# Tuning a nanobody against an Akkermansia flavodoxin-like protein

The target is a flavodoxin-like domain-containing protein from Akkermansia, possibly just one domain of it. The site spans strands, loops and neighboring helices.

Target sequence: MEITIIYGTETGNSESLAQDARAKLTKLGHQAKVVDMEGMTVEQLKNAGTLLVITSTWGDGEPPTNAEALHQELKDSSEDLSEVSYAVFALGDEFYENFCQAGKDFDSFLECLKAQRLLPVVLSNGDHDDTFPEWVDAIAEKLS

Starting nanobody: EVQLVESGGGLVQAGGSLRLSCVASGIIDELKYQAWYRQPPGNERDWVATIDRSGTYYADSVKGRFTVSRDNAKNTLYLQMNSLEPEDTATYYCWDLRQIIWGQGTLVTVSS

Backbone model:
Amino acid sequence: MEITIIYGTETGNSESLAQDARAKLTKLGHQAKVVDMEGMTVEQLKNAGTLLVITSTWGDGEPPTNAEALHQELKDSSEDLSEVSYAVFALGDEFYENFCQAGKDFDSFLECLKAQRLLPVVLSNGDHDDTFPEWVDAIAEKLS
Amino acid sequence: EVQLVESGGGLVQAGGSLRLSCVASGIIDELKYQAWYRQPPGNERDWVATIDRSGTYYADSVKGRFTVSRDNAKNTLYLQMNSLEPEDTATYYCWDLRQIIWGQGTLVTVSS
């Protein structure tokens, strides 16, 4: 399966997880690639195949800096993403308000543009060490 | 085949309480990440609460009012809902990440 993994990060955590997902999915025979959200457009997402979104939340519920442009474009878009399947993994910290808001936004925007949800948005609270591998396994099972 | 069955929904007055149950049946592997979602009428399905190995955590709108818990001996996930408000009216679903399955939902209606 062709899989596009995009990440939104301030400190590199989401990028590191994206690379881990790519490695695991590649070992399972998928054609997975990791793409920085910066510079990415909604038009490019139309050809993503299976789209995996890994993002943290920053500020007062805002997306990370590298995700700001795509976040805004998705919010304003009328593109048809009905041929795209997706899942979102959100990194959050319950200490802060607007827990996992960026990830929730991406999940909602993609659904509004008719993308096909593979899994409900998965939210993590501070410690993603156990949940993230399980999420990747769930994706792999859903695609098989 | 694993199935999730929610129960405990119904009509309740604002300020009241309900306890929802989600029973998992079939051959169950280790249960790590389970969550409650709800779908208000005419709206998207929204996350409510999660239990995982790190603990429990909640959407801002329900924090302090709802408690998620799990009885592993009965393979049952619970949602204790207190101080219910009309805005809590929704169909409530449980979900299990490992099994990649939803329950069929249980309707909660909170009247003012």

Numbering is sequential along each chain, not by an antibody scheme. All structures, and all verdicts on binding, are computed rather than measured. Each candidate changes the parent, the best nanobody so far, which stays unless a replacement is stated.

## 1. Trp95Met

Problem: Trp95 in CDR3 rests on target Leu119, Pro120 and Val122. Can methionine stand in?

Solution: The change is predicted to destabilize the complex severely. No reliable pose emerges; a flexible chain probably cannot replace the broad ring.

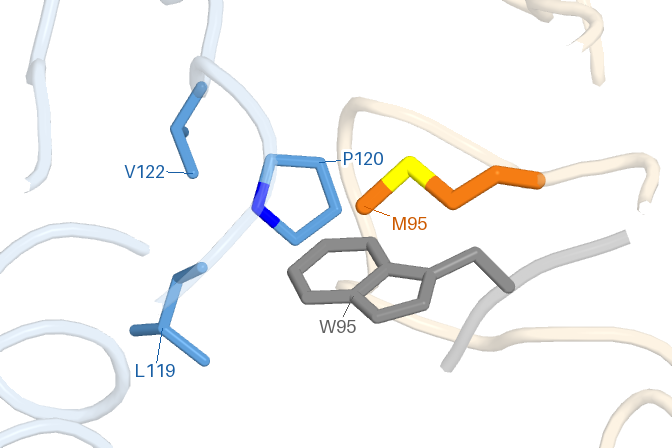
Trp95Met near target Leu119, Pro120 and Val122, with the old side chain gray, the new orange and the target blue. Only one of the repeated predictions is pictured each time, with dashes for its possible hydrogen bonds; only those that persist from model to model count as bonds in the text.

## 2. Leu97Pro

Problem: Leu97 in CDR3 lies against the target's helical Glu134 and Trp135. What does proline do here?

Solution: It is expected to hurt badly, leaving the pose uncertain. Proline has less reach and may distort the loop.

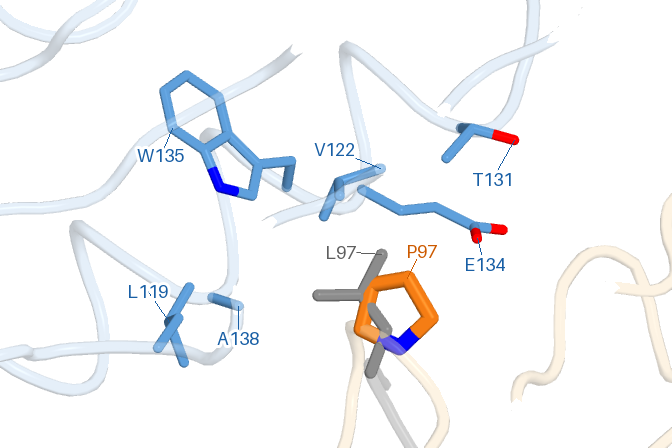
Leu97Pro near target Glu134 and Trp135.

## 3. Trp95Phe/Leu97Gly

Problem: Trp95 covers target Leu119, Pro120 and Val122, while Leu97 meets target Glu134 and Trp135. Can both shrink?

Solution: The pair is predicted to diminish binding sharply. No dependable pose remains, plausibly from lost nonpolar surface, though neither change can be blamed alone.

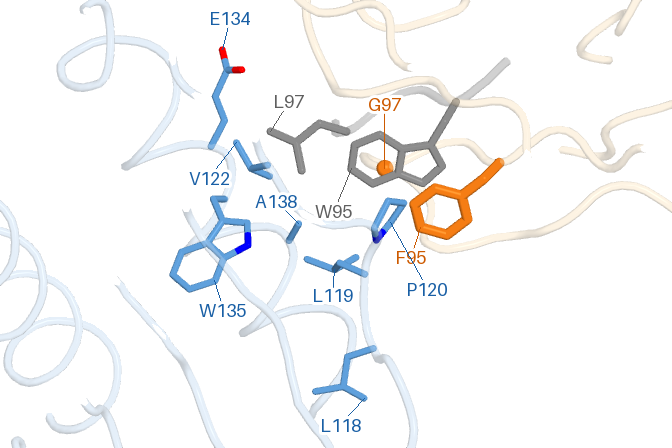
Trp95Phe/Leu97Gly near target Leu119, Pro120, Val122 and Trp135.

## 4. Lys32Gly

Problem: Lys32 in CDR1 leans on target Glu134. What happens without its side chain?

Solution: Affinity is expected to rise, and this becomes the parent. Glycine only grazes Glu134, but binder Tyr33 gains a backbone hydrogen bond to it. Binder Asp52 now bonds to target Thr131, and binder Leu97 reaches target Val122. Removing bulk probably allows a closer fit.

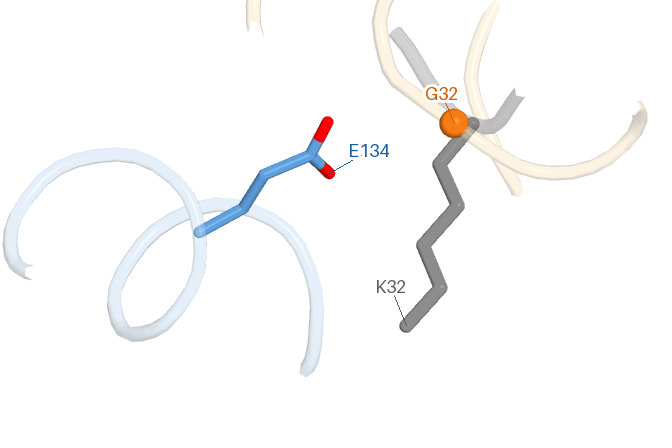
Lys32Gly beside target Glu134.

## 5. Tyr57Arg

Problem: Tyr57 in CDR2 touches target Glu94, Phe99, Leu123, Ser124 and Asn125, and hydrogen-bonds to Leu123's backbone. How does arginine compare?

Solution: Predicted binding is about unchanged. Arginine keeps that bond and the Phe99 and Asn125 contacts. New hydrogen bonds, including binder Ser54 to target Asn125, may offset the lost packing and binder Lys63's broken salt bridge with target Glu94.

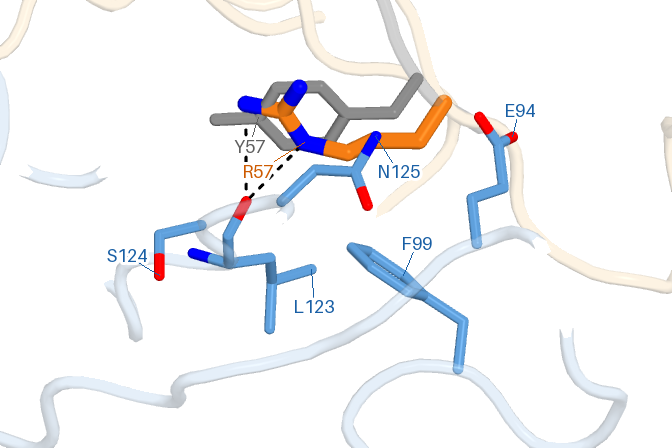
Tyr57Arg near target Phe99, Leu123 and Asn125.

## 6. Trp95Tyr

Problem: The parent's Trp95 sits on target Leu119 and Pro120. Will another aromatic serve?

Solution: Tyrosine is expected to reduce affinity. It holds Pro120 but loses Leu119, and binder Ile100 leaves target Lys142. One ring seems too small to span the patch.

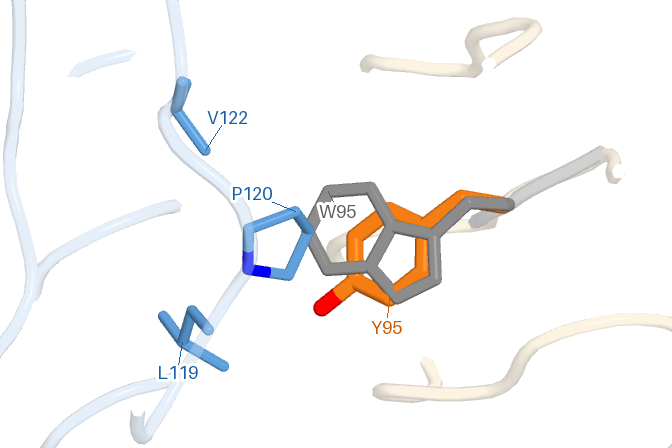
Trp95Tyr near target Leu119, Pro120 and Val122.

## 7. Tyr57Arg/Arg98His

Problem: Tyr57 lies across target Glu94, Phe99 and Leu123 through Asn125; Arg98 in CDR3 forms a salt bridge with target Glu134. What if both change?

Solution: The complex is predicted to be about as stable. Arg57 contacts the target as in candidate 5, and His98 bonds to Glu134 through its backbone. Since Tyr57Arg alone is neutral, the salt bridge looks dispensable.

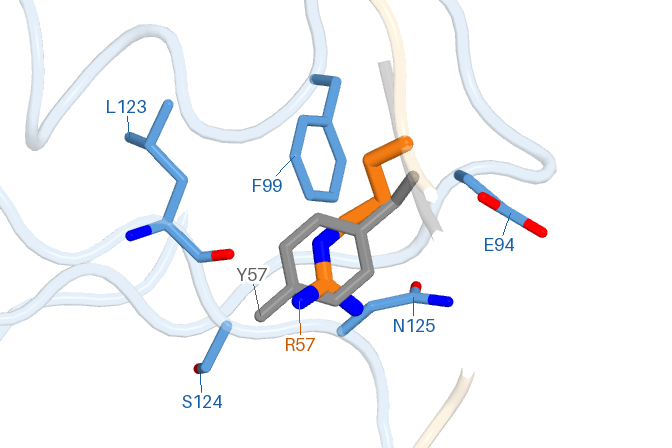
The Tyr57Arg change near target Phe99, Leu123 and Asn125.

## 8. Trp95Ala

Problem: Trp95 covers target Leu119 and Pro120. Is a methyl group enough?

Solution: Alanine is predicted to destabilize the complex greatly. No trustworthy pose is found, presumably because the nonpolar patch is left bare.

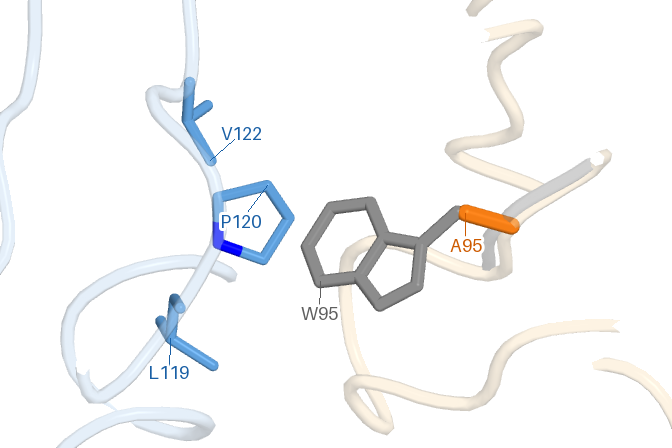
Trp95Ala overlaid on the parent's pose, near target Leu119, Pro120 and Val122.

## 9. Tyr33Asp

Problem: Tyr33 in CDR1 contacts target Val122 and Thr131, and hydrogen-bonds to target Leu123 and Glu134. Does aspartate suit this spot?

Solution: A large drop in binding is predicted, with no credible pose. Aspartate likely falls short of the strand while bringing negative charge near Glu134.

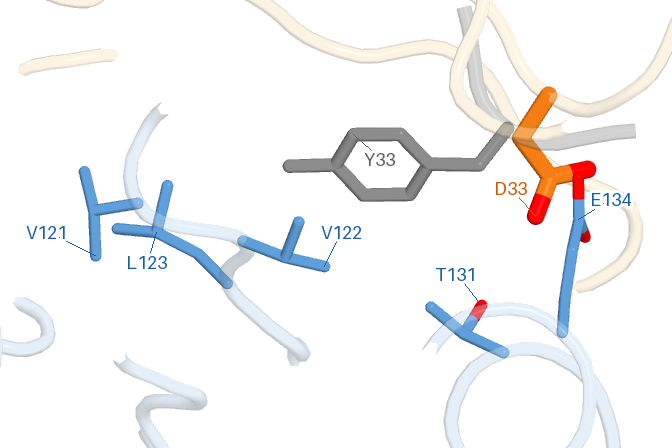
Tyr33Asp overlaid on the parent's pose, near target Val122, Leu123, Thr131 and Glu134.

## 10. Ile100Trp

Problem: Ile100 in CDR3 nestles against the target's helical Ala138, Glu141 and Lys142. What does a larger side chain bring?

Solution: It is expected to reduce affinity markedly. Tryptophan adds target Leu118, Leu119 and Ile139 but leaves Glu141. Binder Arg98 switches from target Glu134 to Glu141, and binder Tyr57 loses target Glu94, suggesting that the bulk shifts the nanobody.

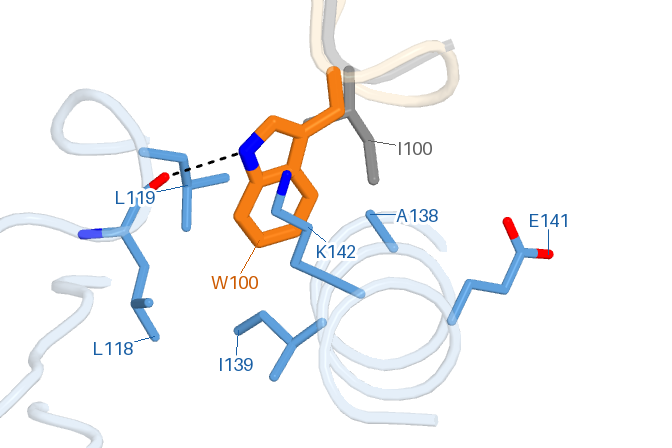
Ile100Trp near target Leu118, Leu119, Ala138, Ile139 and Lys142.

## 11. Asp52Tyr/Thr56Tyr

Problem: In CDR2, Asp52 hydrogen-bonds to target Thr131, while Thr56 brushes target Glu94 and Asn125. How do two tyrosines fare?

Solution: Together they are predicted to diminish binding. Tyr52 meets target Asp130, Thr131 and Glu134, Tyr56 only skims Glu94, and binder Tyr57 loses Glu94. Crowding is possible, but the contacts do not settle the cause.

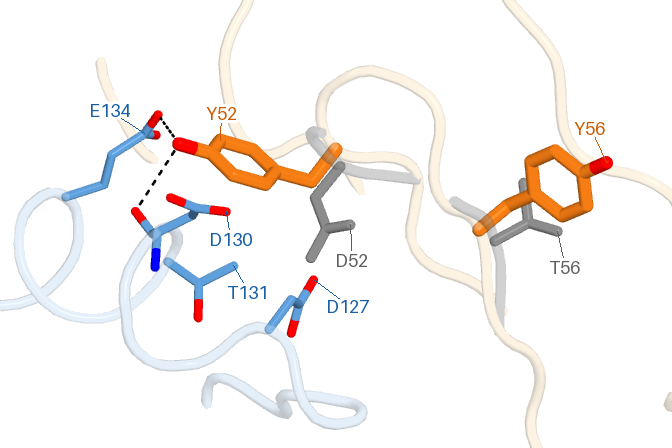
Asp52Tyr/Thr56Tyr near target Asp130, Thr131 and Glu134.

## 12. Leu97Val

Problem: Leu97 now touches target Val122, Glu134, Trp135 and Ala138. Does one carbon fewer matter?

Solution: Valine is expected to hurt. It keeps only Glu134 and Trp135, and the hydrogen bonds gained in candidate 4 vanish, though others form. Leucine's reach probably ties strand and helix together.

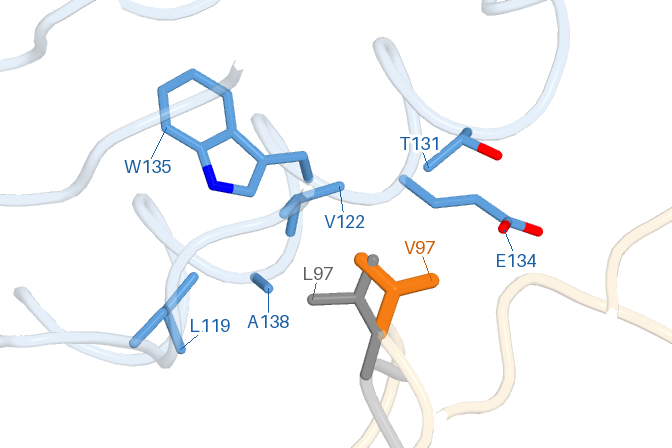
Leu97Val near target Val122, Glu134, Trp135 and Ala138.

## 13. Arg98Glu

Problem: Arg98 pairs with target Glu134. What follows from reversing its charge?

Solution: The reversal is predicted to destabilize the complex. Glu98 makes no lasting target contact. Because histidine is tolerated, repulsion is a likelier cause than the missing salt bridge.

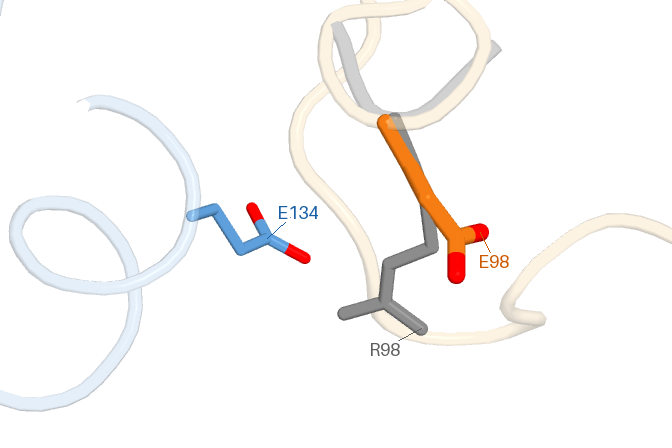
Arg98Glu beside target Glu134.

## 14. Asp52Thr

Problem: Asp52 hydrogen-bonds to target Thr131. What about a neutral residue of similar size?

Solution: Threonine is predicted to boost binding and joins the parent. It bonds to target Asp127 instead, while binder Ser54 bonds to target Asp130 and binder Arg53 stops packing there. Shedding negative charge without adding bulk probably suits this acidic patch.

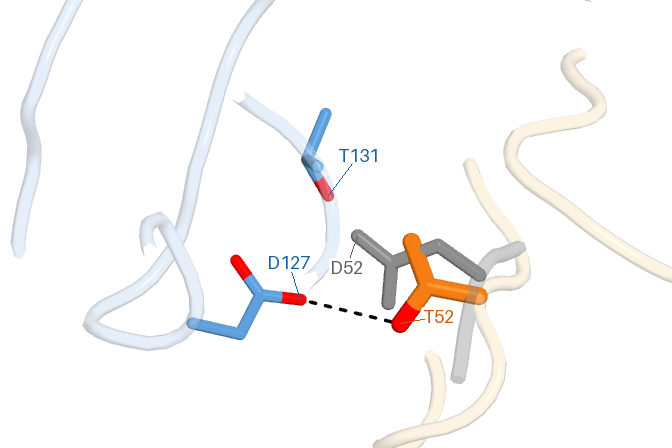
Asp52Thr near target Asp127 and Thr131.

## 15. Tyr57Phe/Arg98Ile

Problem: Tyr57 spans target Glu94, Phe99 and Leu123 through Asn125, bonding to Leu123's backbone; Arg98 pairs with target Glu134. Can nonpolar residues replace both?

Solution: The pair is expected to enhance affinity and is carried forward. Phe57 keeps the packing without the bond, and Ile98 rests on Glu134. Binder Arg53 takes over the salt bridge and binder Tyr33 packs against target Leu123, while candidate 14's new bonds disappear. Better packing may explain the gain, but neither change is tested alone.

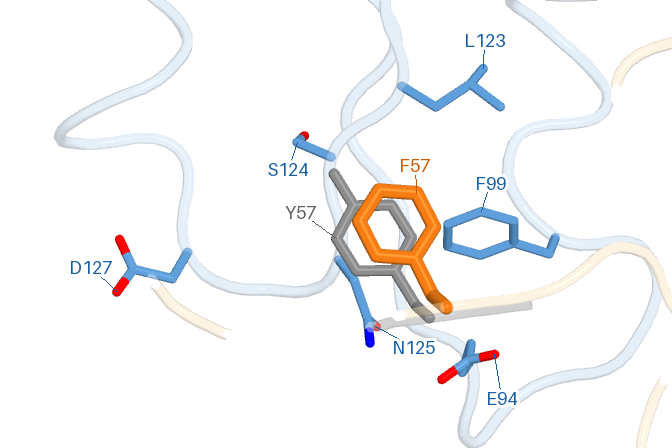
The Tyr57Phe change near target Glu94, Phe99, Leu123, Ser124 and Asn125.

## 16. Gly32Tyr

Problem: Gly32 scarcely meets target Glu134. What does a ring do here?

Solution: It is predicted to diminish binding steeply. Tyr32 presses on Glu134, but binder Tyr33 loses its backbone bond there and its packing on target Leu123. Despite gains elsewhere, bulk again seems to prevent a close fit.

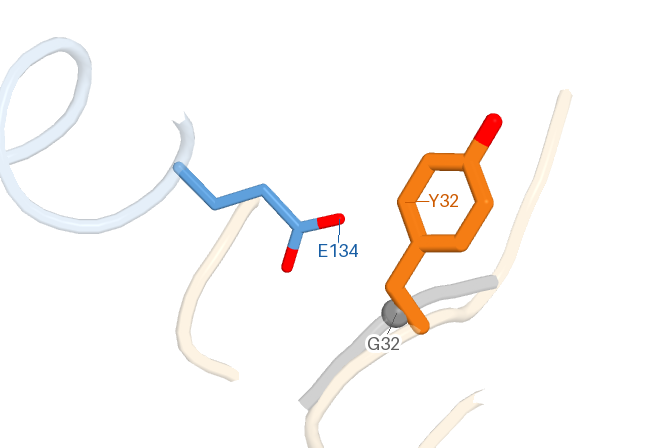
Gly32Tyr beside target Glu134.

## What this target wants

The best design is candidate 15, carrying Lys32Gly/Asp52Thr/Tyr57Phe/Arg98Ile. Its modelled interface is confident, and it is predicted to bind far better than the start.

Final nanobody: EVQLVESGGGLVQAGGSLRLSCVASGIIDELGYQAWYRQPPGNERDWVATITRSGTFYADSVKGRFTVSRDNAKNTLYLQMNSLEPEDTATYYCWDLIQIIWGQGTLVTVSS

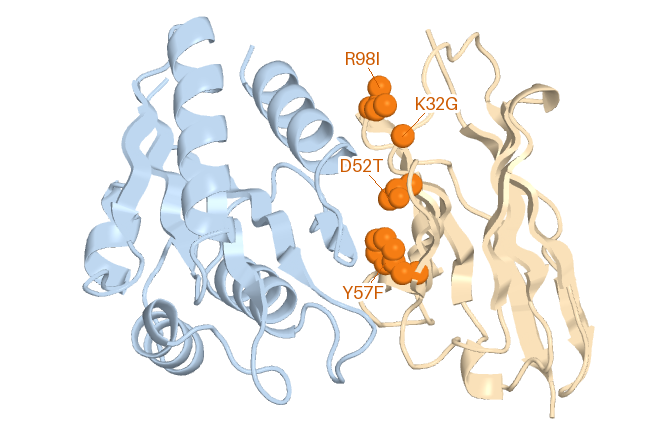
The final complex, with the target pale blue, the binder pale orange and changed side chains as orange spheres.

The predictions favor a closely fitted aromatic and aliphatic core: binder Trp95 over target Leu119 and Pro120, binder Tyr33 along target Val122 and Leu123, binder Leu97 between target Val122 and Trp135, and binder Ile100 against target Ala138. Binder position 57 covers target Phe99 and Asn125 with an aromatic ring, though arginine is tolerated.

Near the target's acidic Asp127, Asp130 and Glu134, they favor glycine at binder position 32 and a small neutral residue at 52. Position 98 need not be positive, and binder Arg53 can supply the salt bridge. They disfavor shrinking 95 or 97, acids at 33 or 98, and large rings at 32 or 100, even when those rings add contacts.